Antibody Fv variants against the endonuclease RelE

The site addressed here posed a problem of mixed chemistry: acidic and basic side chains lay among exposed leucines on a surface of strands and loops. A binder had to cover the nonpolar groups while compensating any charges it screened from water. The target was RelE, the mRNA-degrading endonuclease of the RelBE toxin-antitoxin system. All structures and binding outcomes below came from a structure prediction model, not from measurement.

Target sequence: MSDAFELGTAPPARRAISERLPPDIAAAAVEFITGPLLANPHRVGKALTEELTGVYSARLATNWRILYEIDEINRVVIVLDIRHRSSAYRSR

Starting Fv: VH: QVQLVQSGAEVKKPGASVKVSCKASGYLSITSRIHWVRQAPGQGLEWMGWIKPENGVTNYAQKVQGRVTMTADTSTSTAYMDLRSLRSDDTAVYYCARSEPLGGMDVWGQGTTVTVSS VL: DIVMTQTPLSLSVTPGQPASISCKSSQSVEHDDGMNFLYWYLQKPGQPPQLLIYEASKRASGVPDRFSGSGSGTDFTLKISRVEAEDVGIYYCMQRMQTPSTFGQGTKVEIK

Backbone model:
């Protein structure tokens, strides 16, 4: 059985959790990231393709996405950003 | 804090190969990509591909696929672009550039002029 | 390939006046997750390109706030609220939605 992955975060993800996200969404994101995401990062998200190869997108809720990479060599999941699906919402 | 320093200018004949180096000073994150972008004299920018130095994964533009190999040596923090079977229309300035996975190319090397002439 | 079309291809601007550059993509560069993979670069004379705007509207570190980007989907705009002498150069839009990433043809901005 493989061990759970370690967690890494990029600056946009840290700012999202600490400042940008609504409090309920930030709490849900932390629970998802520290639980299901680290336990099985290949299953809980969908791999992006083309120029974005290597990036995964997981649903947090209907309108929120967690963007991450999986470093297999170091066994690290790196959360890149957490964002709303709507570009109009993100512009605010 | 990251700087990219490229190898010097090259003059090549058609059919030869060129290998351009791109050394990163400072720290590249494990998610960084090194892109290669070229610019023919008086022309715009053309993306050639990227390499993820941490694991060697590459993504090439179809136009150069088959002639290009991008590699990285993490022990020396150096990326390489090897372009084979050179043609006169490969004459350009070749840039390396760093991006994060979803970001733009926010650090650029100084450029390496490659001239292909008979 | 996604074709990126810039207009105009050349601008001559009186110092202190605004400038506006349009970039249109042949296909949407907005991902299903809502991110616009649209970027703006400035290449000053004799220099490598430098990043100005990422994700259509976000300024890169150190970029003055007189630069702003807007748009979504296929239609994007870069605005310079007051052109300064140091803003001279060629502006490129670029997409990262599909391989290959592609640039617009460039817009040359000069001071008159």
């Amino acid at each position: 059985m493989s061990d759970a992955f370690e967690l890494g975060t990029a600056p946009p993800a840290r700012r999202a959790i600490s400042e940008r996200l609504p409090p309920d969404i930030a709490a849900a994101a932390v629970e998802f990231i520290t639980g299901p995401l680290l336990a099985n990062p290949h299953r809980v998200g969908k791999a992006l393709t083309e120029e974005l190869t290597g990036v995964y997108s997981a649903r947090l809720a209907t309108n929120w996405r967690i963007l991450y990479e999986i470093d297999e060599i170091n066994r690290v999941v790196i959360v890149l950003d957490i964002r709303h699906r709507s570009s109009a919402y993100r512009s605010r | 804090q990251v700087q990219l320093v490229q190898s010097g200018a090259e003059v090549k004949k058609p059919g030869a190969s060129v290998k351009v180096s791109c050394k990163a000073s400072g720290y590249l994150s494990i998610t960084s990509r090194i892109h290669w972008v070229r610019q023919a004299p008086g022309q715009g920018l053309e993306w050639m591909g990227w390499i993820k130095p941490e694991n060697g994964v590459t993504n090439y533009a179809q136009k150069v696929q088959g002639r290009v190999t991008m590699t990285a040596d993490t022990s020396t923090s150096t990326a390489y672009m090897d372009l084979r079977s050179l043609r006169s229309d490969d004459t350009a300035v070749y840039y390396c550039a760093r991006s994060e996975p979803l970001g733009g190319m926010d650090v650029w090397g100084q450029g390496t002029t490659v001239t292909v002439s008979s | 390939d996604i074709v990126m079309t810039q207009t105009p291809l050349s601008l001559s601007v009186t110092p202190g006046q605004p400038a506006s550059i349009s970039c249109k993509s042949s296909q949407s560069v907005e991902h299903d997750d809502g991110m616009n993979f649209l970027y703006w670069y400035l290449q000053k004379p004799g220099q490598p390109p430098q990043l100005l705007i990422y994700e259509a509207s976000k300024r890169a570190s150190g970029v003055p706030d007189r630069f702003s980007g807007s748009g979504s989907g296929t239609d994007f705009t870069l605005k310079i609220s007051r052109v300064e002498a140091e803003d001279v150069g060629i502006y490129y839009c670029m997409q990262r939605m599909q391989t290959p990433s592609t640039f617009g043809q460039g817009t040359k901005v000069e001071i008159k």

Numbering is sequential along each chain and follows no antibody scheme. Binder residues carry VH or VL, and residues without a prefix belong to RelE. In the starting model, VH faced E69, I78 and L80, VL faced L48, L52, R65 and R83, and both chains met the loop from E50 to T53. Each candidate was made from and compared with the baseline, the best design up to that point.

VL S101R, in CDR-L3, came out behind the starting design in the prediction. The serine had only grazed E51, whereas the arginine lay against it and formed a salt bridge. However, VH W50 lost its hydrogen bond to E51, VH N59 lost its bond to the E50 backbone, and VH P101 left E69. The long side chain may have disturbed a loop that already had suitable partners.

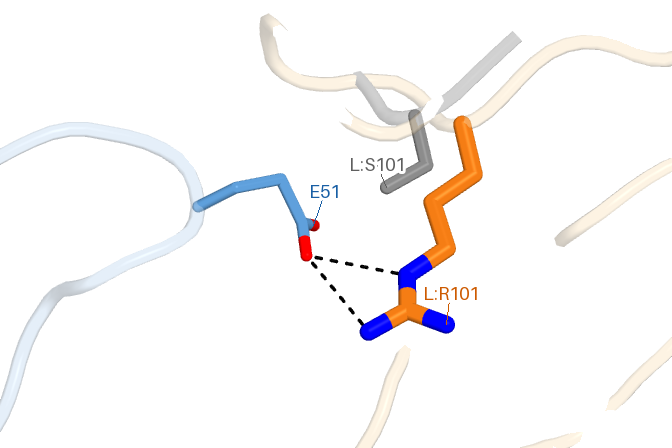
VL S101R beside RelE E51, with the old side chain in gray, the new one in orange and the target in blue. In every panel, a dashed line is a polar contact in that particular model; the text follows the consensus of the predictions, so the two can differ.

VL G34D, in CDR-L1, was predicted to boost binding and became the baseline. The glycine had made a backbone hydrogen bond to R90; the aspartate instead rested against R85 in a salt bridge. VH W50 also gained a hydrogen bond to the E51 backbone, and VL R96 reached L52. A carboxylate plausibly suited this arginine-rich part of RelE, where glycine offered no side chain.

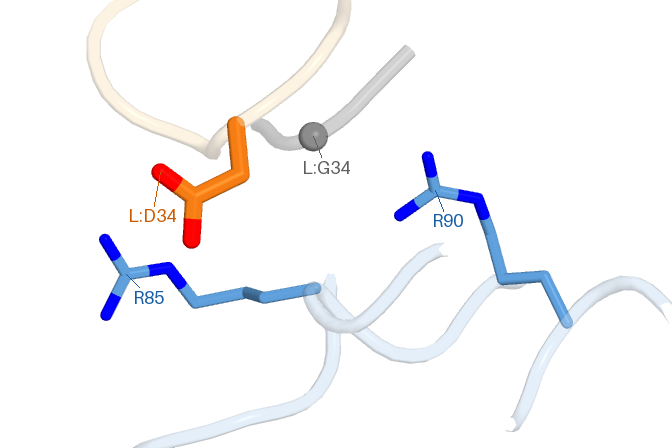
VL G34D with RelE R85 and R90.

The calculation disfavored VL D32N, in the same loop. Aspartate and its neutral counterpart both made only marginal contact with R85, so the contacts did not explain the difference. The aspartate was kept.

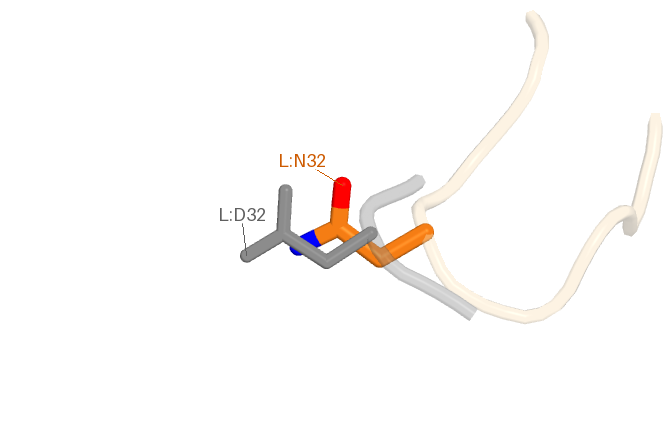
VL D32N, with no RelE residue near enough to be drawn.

VL F37R/Q98R came out ahead in the prediction, and both mutations were carried forward. In CDR-L1, VL R37 lay against L52 as the phenylalanine had. In CDR-L3, VL R98 kept the glutamine's contact with E50 and added a salt bridge. VH contacts shifted too, with VH N59 gaining a hydrogen bond to E51 and VH L102 leaving V55. Positive charge near E50 and E51 was a reasonable explanation, but this candidate alone could not assign the gain to either arginine.

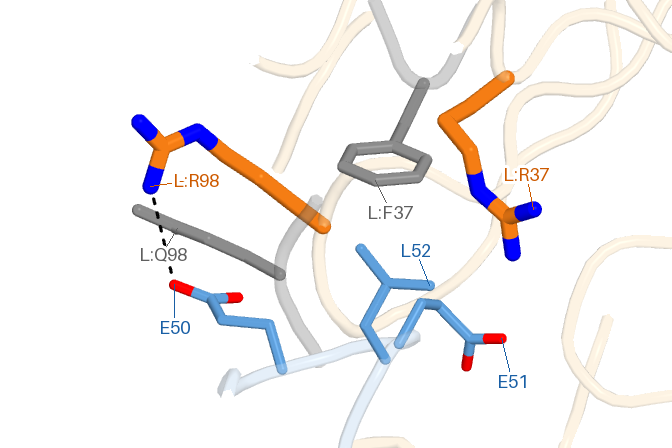
VL F37R/Q98R with RelE E50, E51 and L52.

With VH K52Y, in CDR-H2, predicted binding was weaker. The tyrosine lay against E69 and hydrogen-bonded to it, but could not replace the lysine's salt bridge. Nearby, VH I30 lost contact with D71 and VH T31 with E69. The missing charge, the bulk of the ring or both may have been responsible.

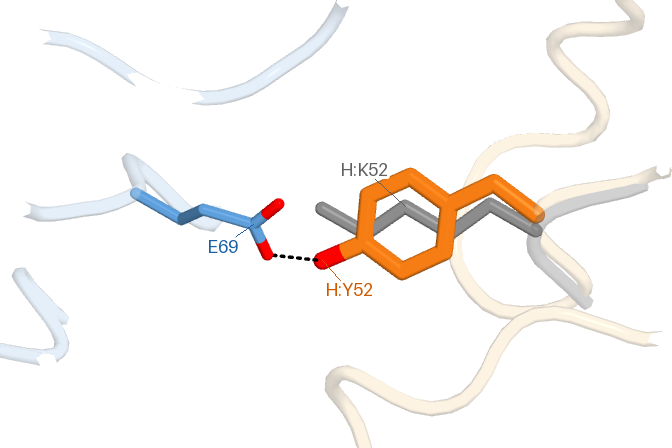
VH K52Y beside RelE E69.

VL D32V left predicted binding about the same, and the baseline stood. In this background the aspartate rested on Y89, while the valine only brushed R85. Tolerance of a nonpolar residue suggested that charge was not essential here, and cautioned against blaming the earlier asparagine result on charge alone.

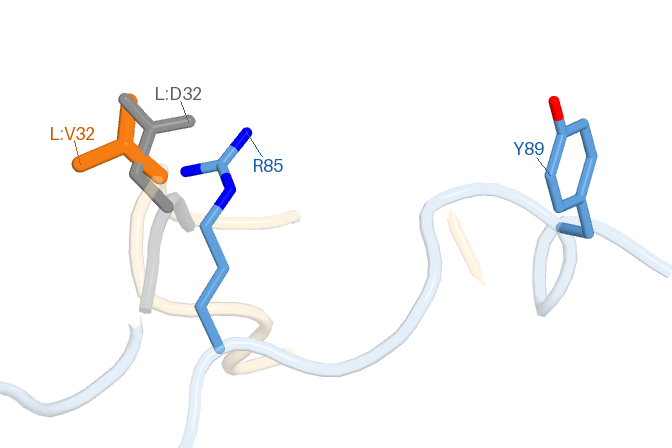
VL D32V with RelE R85 and Y89.

The reversion VL R98Q came out level with the baseline in the prediction. The glutamine gave up the salt bridge to E50 and only skimmed E50 and E51, while VH W47 and VH N59 lost contacts with E51. The bridge therefore seemed dispensable, which pointed to VL F37R as the useful half of the earlier pair. VL R98 nevertheless stayed in the baseline.

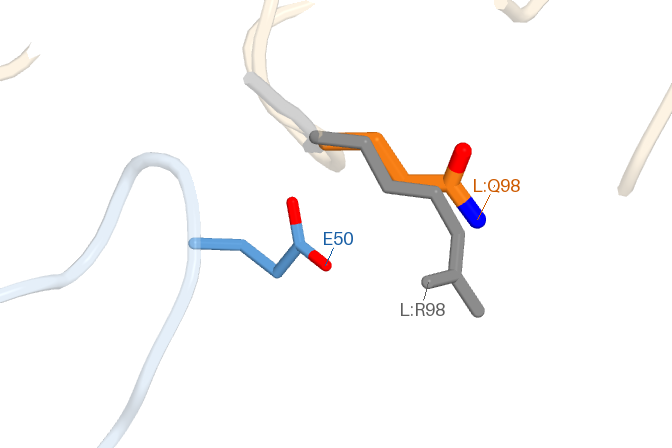
VL R98Q beside RelE E50.

VL E55Y, in CDR-L2, was predicted to diminish binding sharply. The glutamate had formed a salt bridge with R83, which a large neutral ring could not reproduce. Losing that pairing was a likely cause, although the variant could not be placed reliably on RelE and its contacts remained unknown.

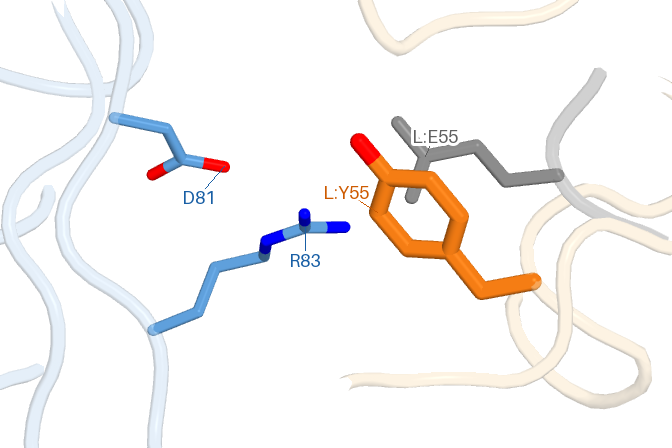
VL E55Y with RelE D81 and R83.

VH N55G/VL R37W fell far behind in the prediction. In CDR-H2, the asparagine had no stable partner and the glycine scarcely reached I73. The tryptophan kept the arginine's contact with L52, but VL H31 lost its own, and VH N59 no longer bonded to E51. A bulky neutral ring may have crowded CDR-L1, or the glycine may have loosened CDR-H2; the two effects were not separated.

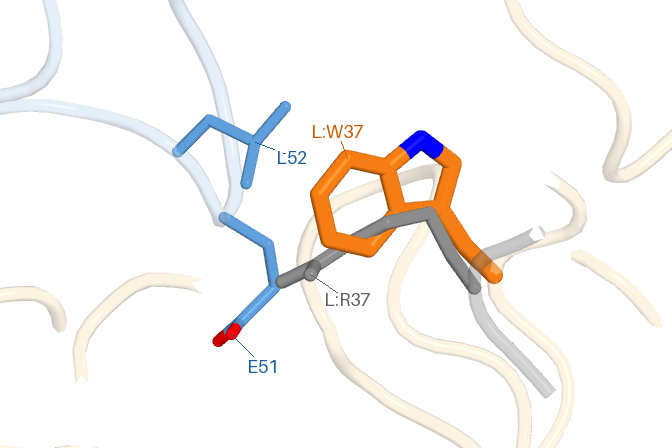
VL R37W with RelE E51 and L52.

For VL R98H, the calculation showed no clear preference, so the arginine remained. The histidine replaced the salt bridge to E50 with a hydrogen bond, and VL D33 lost its contacts with S57 and R65. Arginine, glutamine and histidine had thus performed alike, suggesting a position tolerant of varied polar side chains.

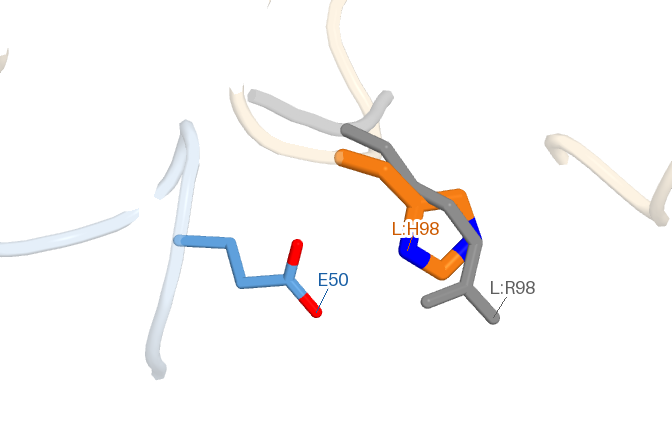
VL R98H beside RelE E50.

The reversion VL R37F was disfavored by the calculation. Both side chains lay against L52, but with phenylalanine VH W50 left T53, VH L102 moved from L80 to V55, and VH N59 lost its bond to E51. This single mutation confirmed that VL R37 contributed to the earlier predicted gain. Arginine probably suited the position because its aliphatic stem could cover the leucine while its charge sat near the acidic loop.

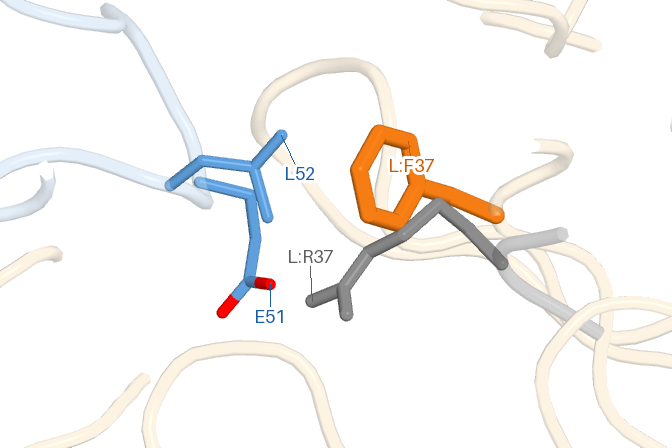
VL R37F with RelE E51 and L52.

VL T99H, in CDR-L3, gave weaker predicted binding. The histidine preserved the packing and backbone hydrogen bond at E50, but bonded to the side chain of E51 where the threonine had bonded to its backbone. VH I30, VH T31 and VH W50 lost contacts with D71, E69 and T53, respectively. The larger residue may have shifted the way VH sat on the target.

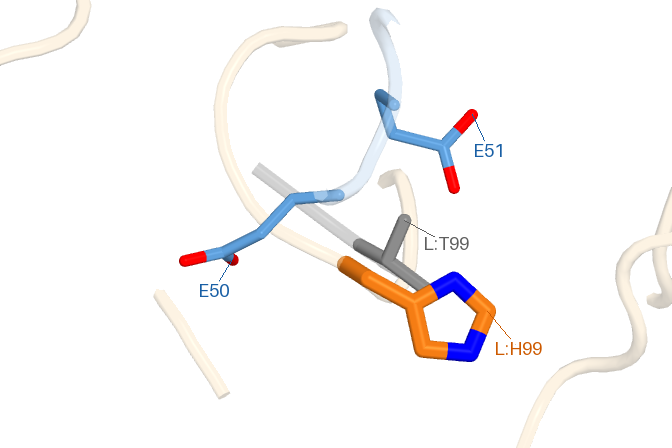
VL T99H with RelE E50 and E51.

VL D32I/R37S was strongly disfavored by the calculation. The isoleucine lay against L48, whereas the aspartate had met Y89, and the short serine made no lasting contact with RelE. VH L102 shifted from L80 to L52, and VL M35 left L67. Given the earlier reversion, removal of VL R37 was the likelier cause, though a contribution from the isoleucine could not be excluded.

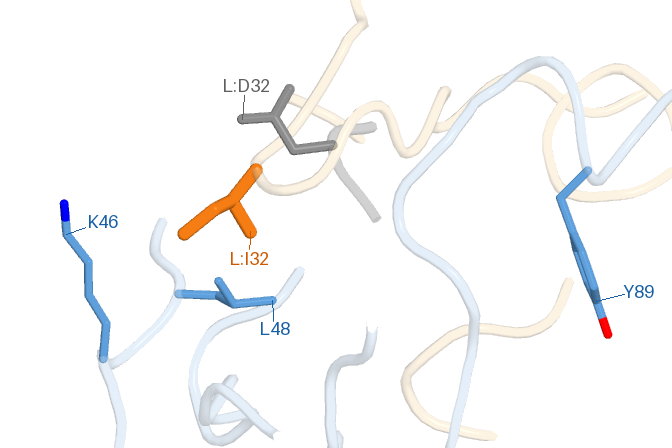
VL D32I with RelE K46, L48 and Y89.

With VL H31W, in CDR-L1, predicted binding was stronger, and this candidate became the baseline. The histidine had covered L48 and L52; the larger indole kept these contacts and extended to S57 and L67. New salt bridges joined VL D32 to R65, VL D34 to R83 and VL R37 to E51, although VH W47 and VH N59 lost contacts with E51. Fuller coverage of the leucine patch appeared to bury more nonpolar surface and to bring the loop's charges into better register.

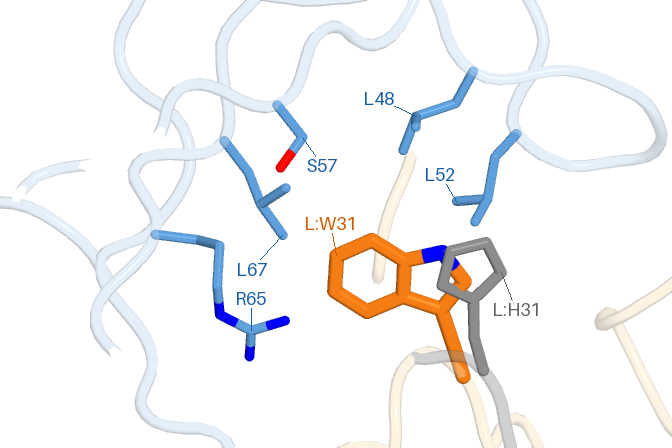
VL H31W with RelE L48, L52, S57, R65 and L67.

VH K52R came out behind the new baseline in the prediction. The arginine retained the salt bridge to E69, but VH E54 lost contact with D71 and VL D34 lost its bridge to R90. Since tyrosine had also been disfavored, the position seemed to depend on the slender shape of lysine, and positive charge alone was not enough.

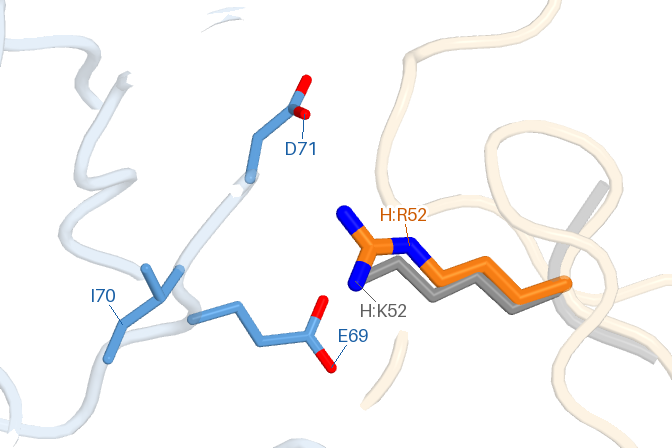
VH K52R with RelE E69, I70 and D71.

VH R33G, in CDR-H1, was predicted to diminish binding greatly. The arginine had linked separate parts of the site through a hydrogen bond to the T53 backbone and a salt bridge to E69, and the glycine held neither. VL R37 also lost its bridge to E51. Other binder residues gained contacts with E51, but these apparently could not make up for the missing side chain.

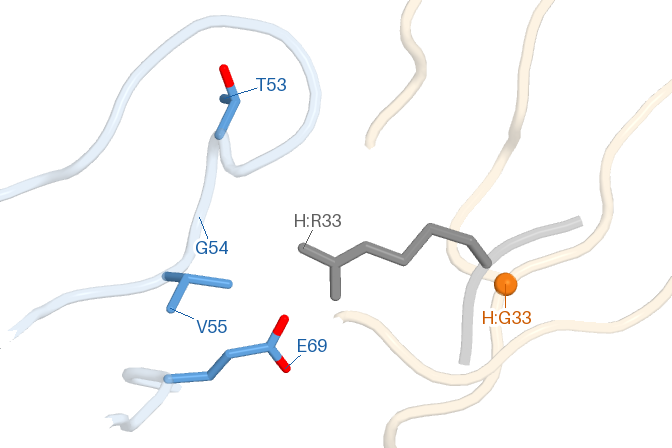
VH R33G with RelE T53, G54, V55 and E69.

For VH R33T/VL D34E, predicted binding was much weaker, and the model found no dependable arrangement of the complex. The threonine lacked the charge and reach with which VH R33 had held T53 and E69, while the glutamate lengthened a side chain that had paired with R83 and R90. The glycine result suggested that losing VH R33 could suffice for such a drop, so VL D34E could not be judged separately.

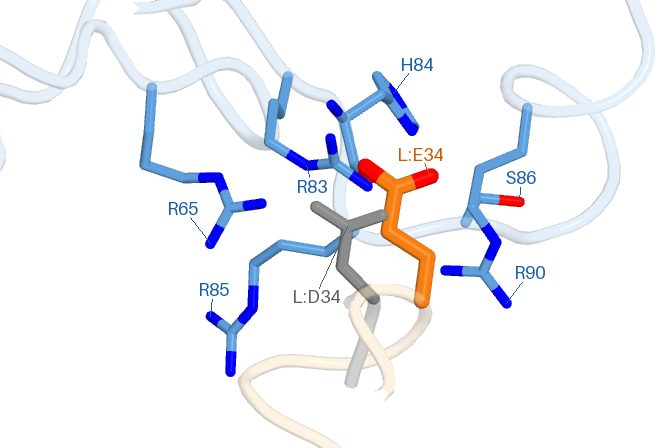
VL D34E, laid onto the baseline's pose, with RelE R65, R83, H84, R85, S86 and R90.

The calculation disfavored VH T31S, in CDR-H1. The threonine had nestled against E69, I78 and L80, whereas the serine made only a hydrogen bond to E69. VH E54 also left D71, and VL S101 lost a hydrogen bond to E51. The threonine's methyl group probably supplied nonpolar contact that the new polar bond did not replace.

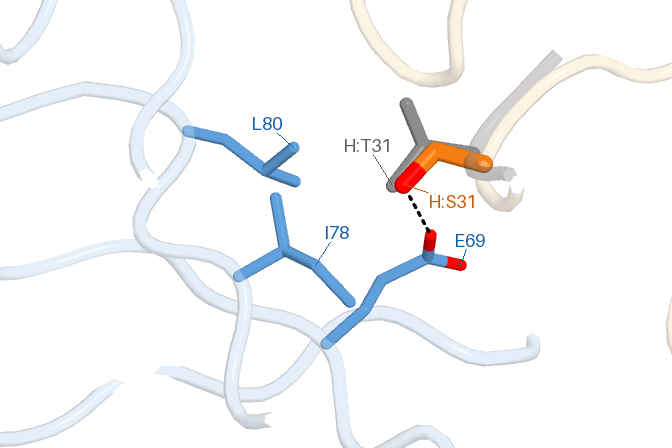
VH T31S with RelE E69, I78 and L80.

The best design overall carried VL H31W/G34D/F37R/Q98R with VH unchanged. It came out far ahead of the starting Fv in the prediction, and its interface was modelled with confidence.

Final Fv: VH: QVQLVQSGAEVKKPGASVKVSCKASGYLSITSRIHWVRQAPGQGLEWMGWIKPENGVTNYAQKVQGRVTMTADTSTSTAYMDLRSLRSDDTAVYYCARSEPLGGMDVWGQGTTVTVSS VL: DIVMTQTPLSLSVTPGQPASISCKSSQSVEWDDDMNRLYWYLQKPGQPPQLLIYEASKRASGVPDRFSGSGSGTDFTLKISRVEAEDVGIYYCMQRMRTPSTFGQGTKVEIK

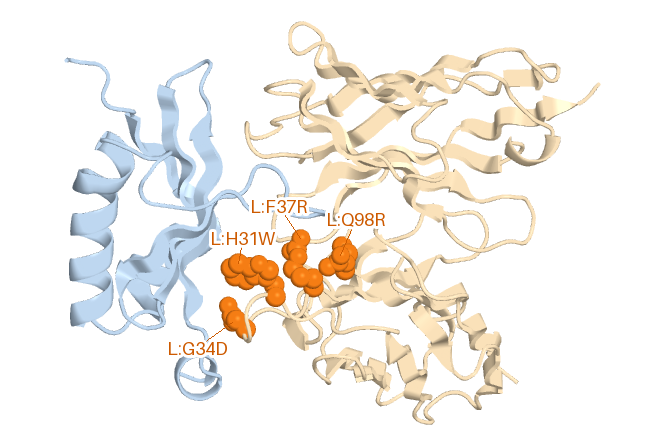
The whole final complex, with RelE in pale blue, the Fv in pale orange and the side chains that differ from the start as orange spheres.

Taken together, the predictions favored a binder that covered RelE's nonpolar side chains and met each neighboring charged region with the opposite charge. A large aromatic residue, VL W31, suited the patch formed by L48, L52 and L67, while VH T31 suited the surface at I78 and L80, alongside VH I30, VH P101 and VH L102. On the acidic side, the calculation preferred VH R33 and VH K52 at E69, and VL R37 at L52 and E51. On the basic side, it preferred the carboxylates of VL D34 and VL E55 near R83, R85 and R90. Small hydroxyl residues, VL T99 and VL S101, were favored against the loop carrying E50 and E51, whereas VL R98 could be exchanged for glutamine or histidine with little predicted effect.

The predictions argued most strongly against removing VH R33 or VL E55, and also against replacing VL R37 or VH K52, trimming VH T31, or enlarging the small CDR-L3 residues. An added salt bridge was not sufficient in itself; charge appeared to be favored where the side chain carrying it also fitted among the surrounding contacts.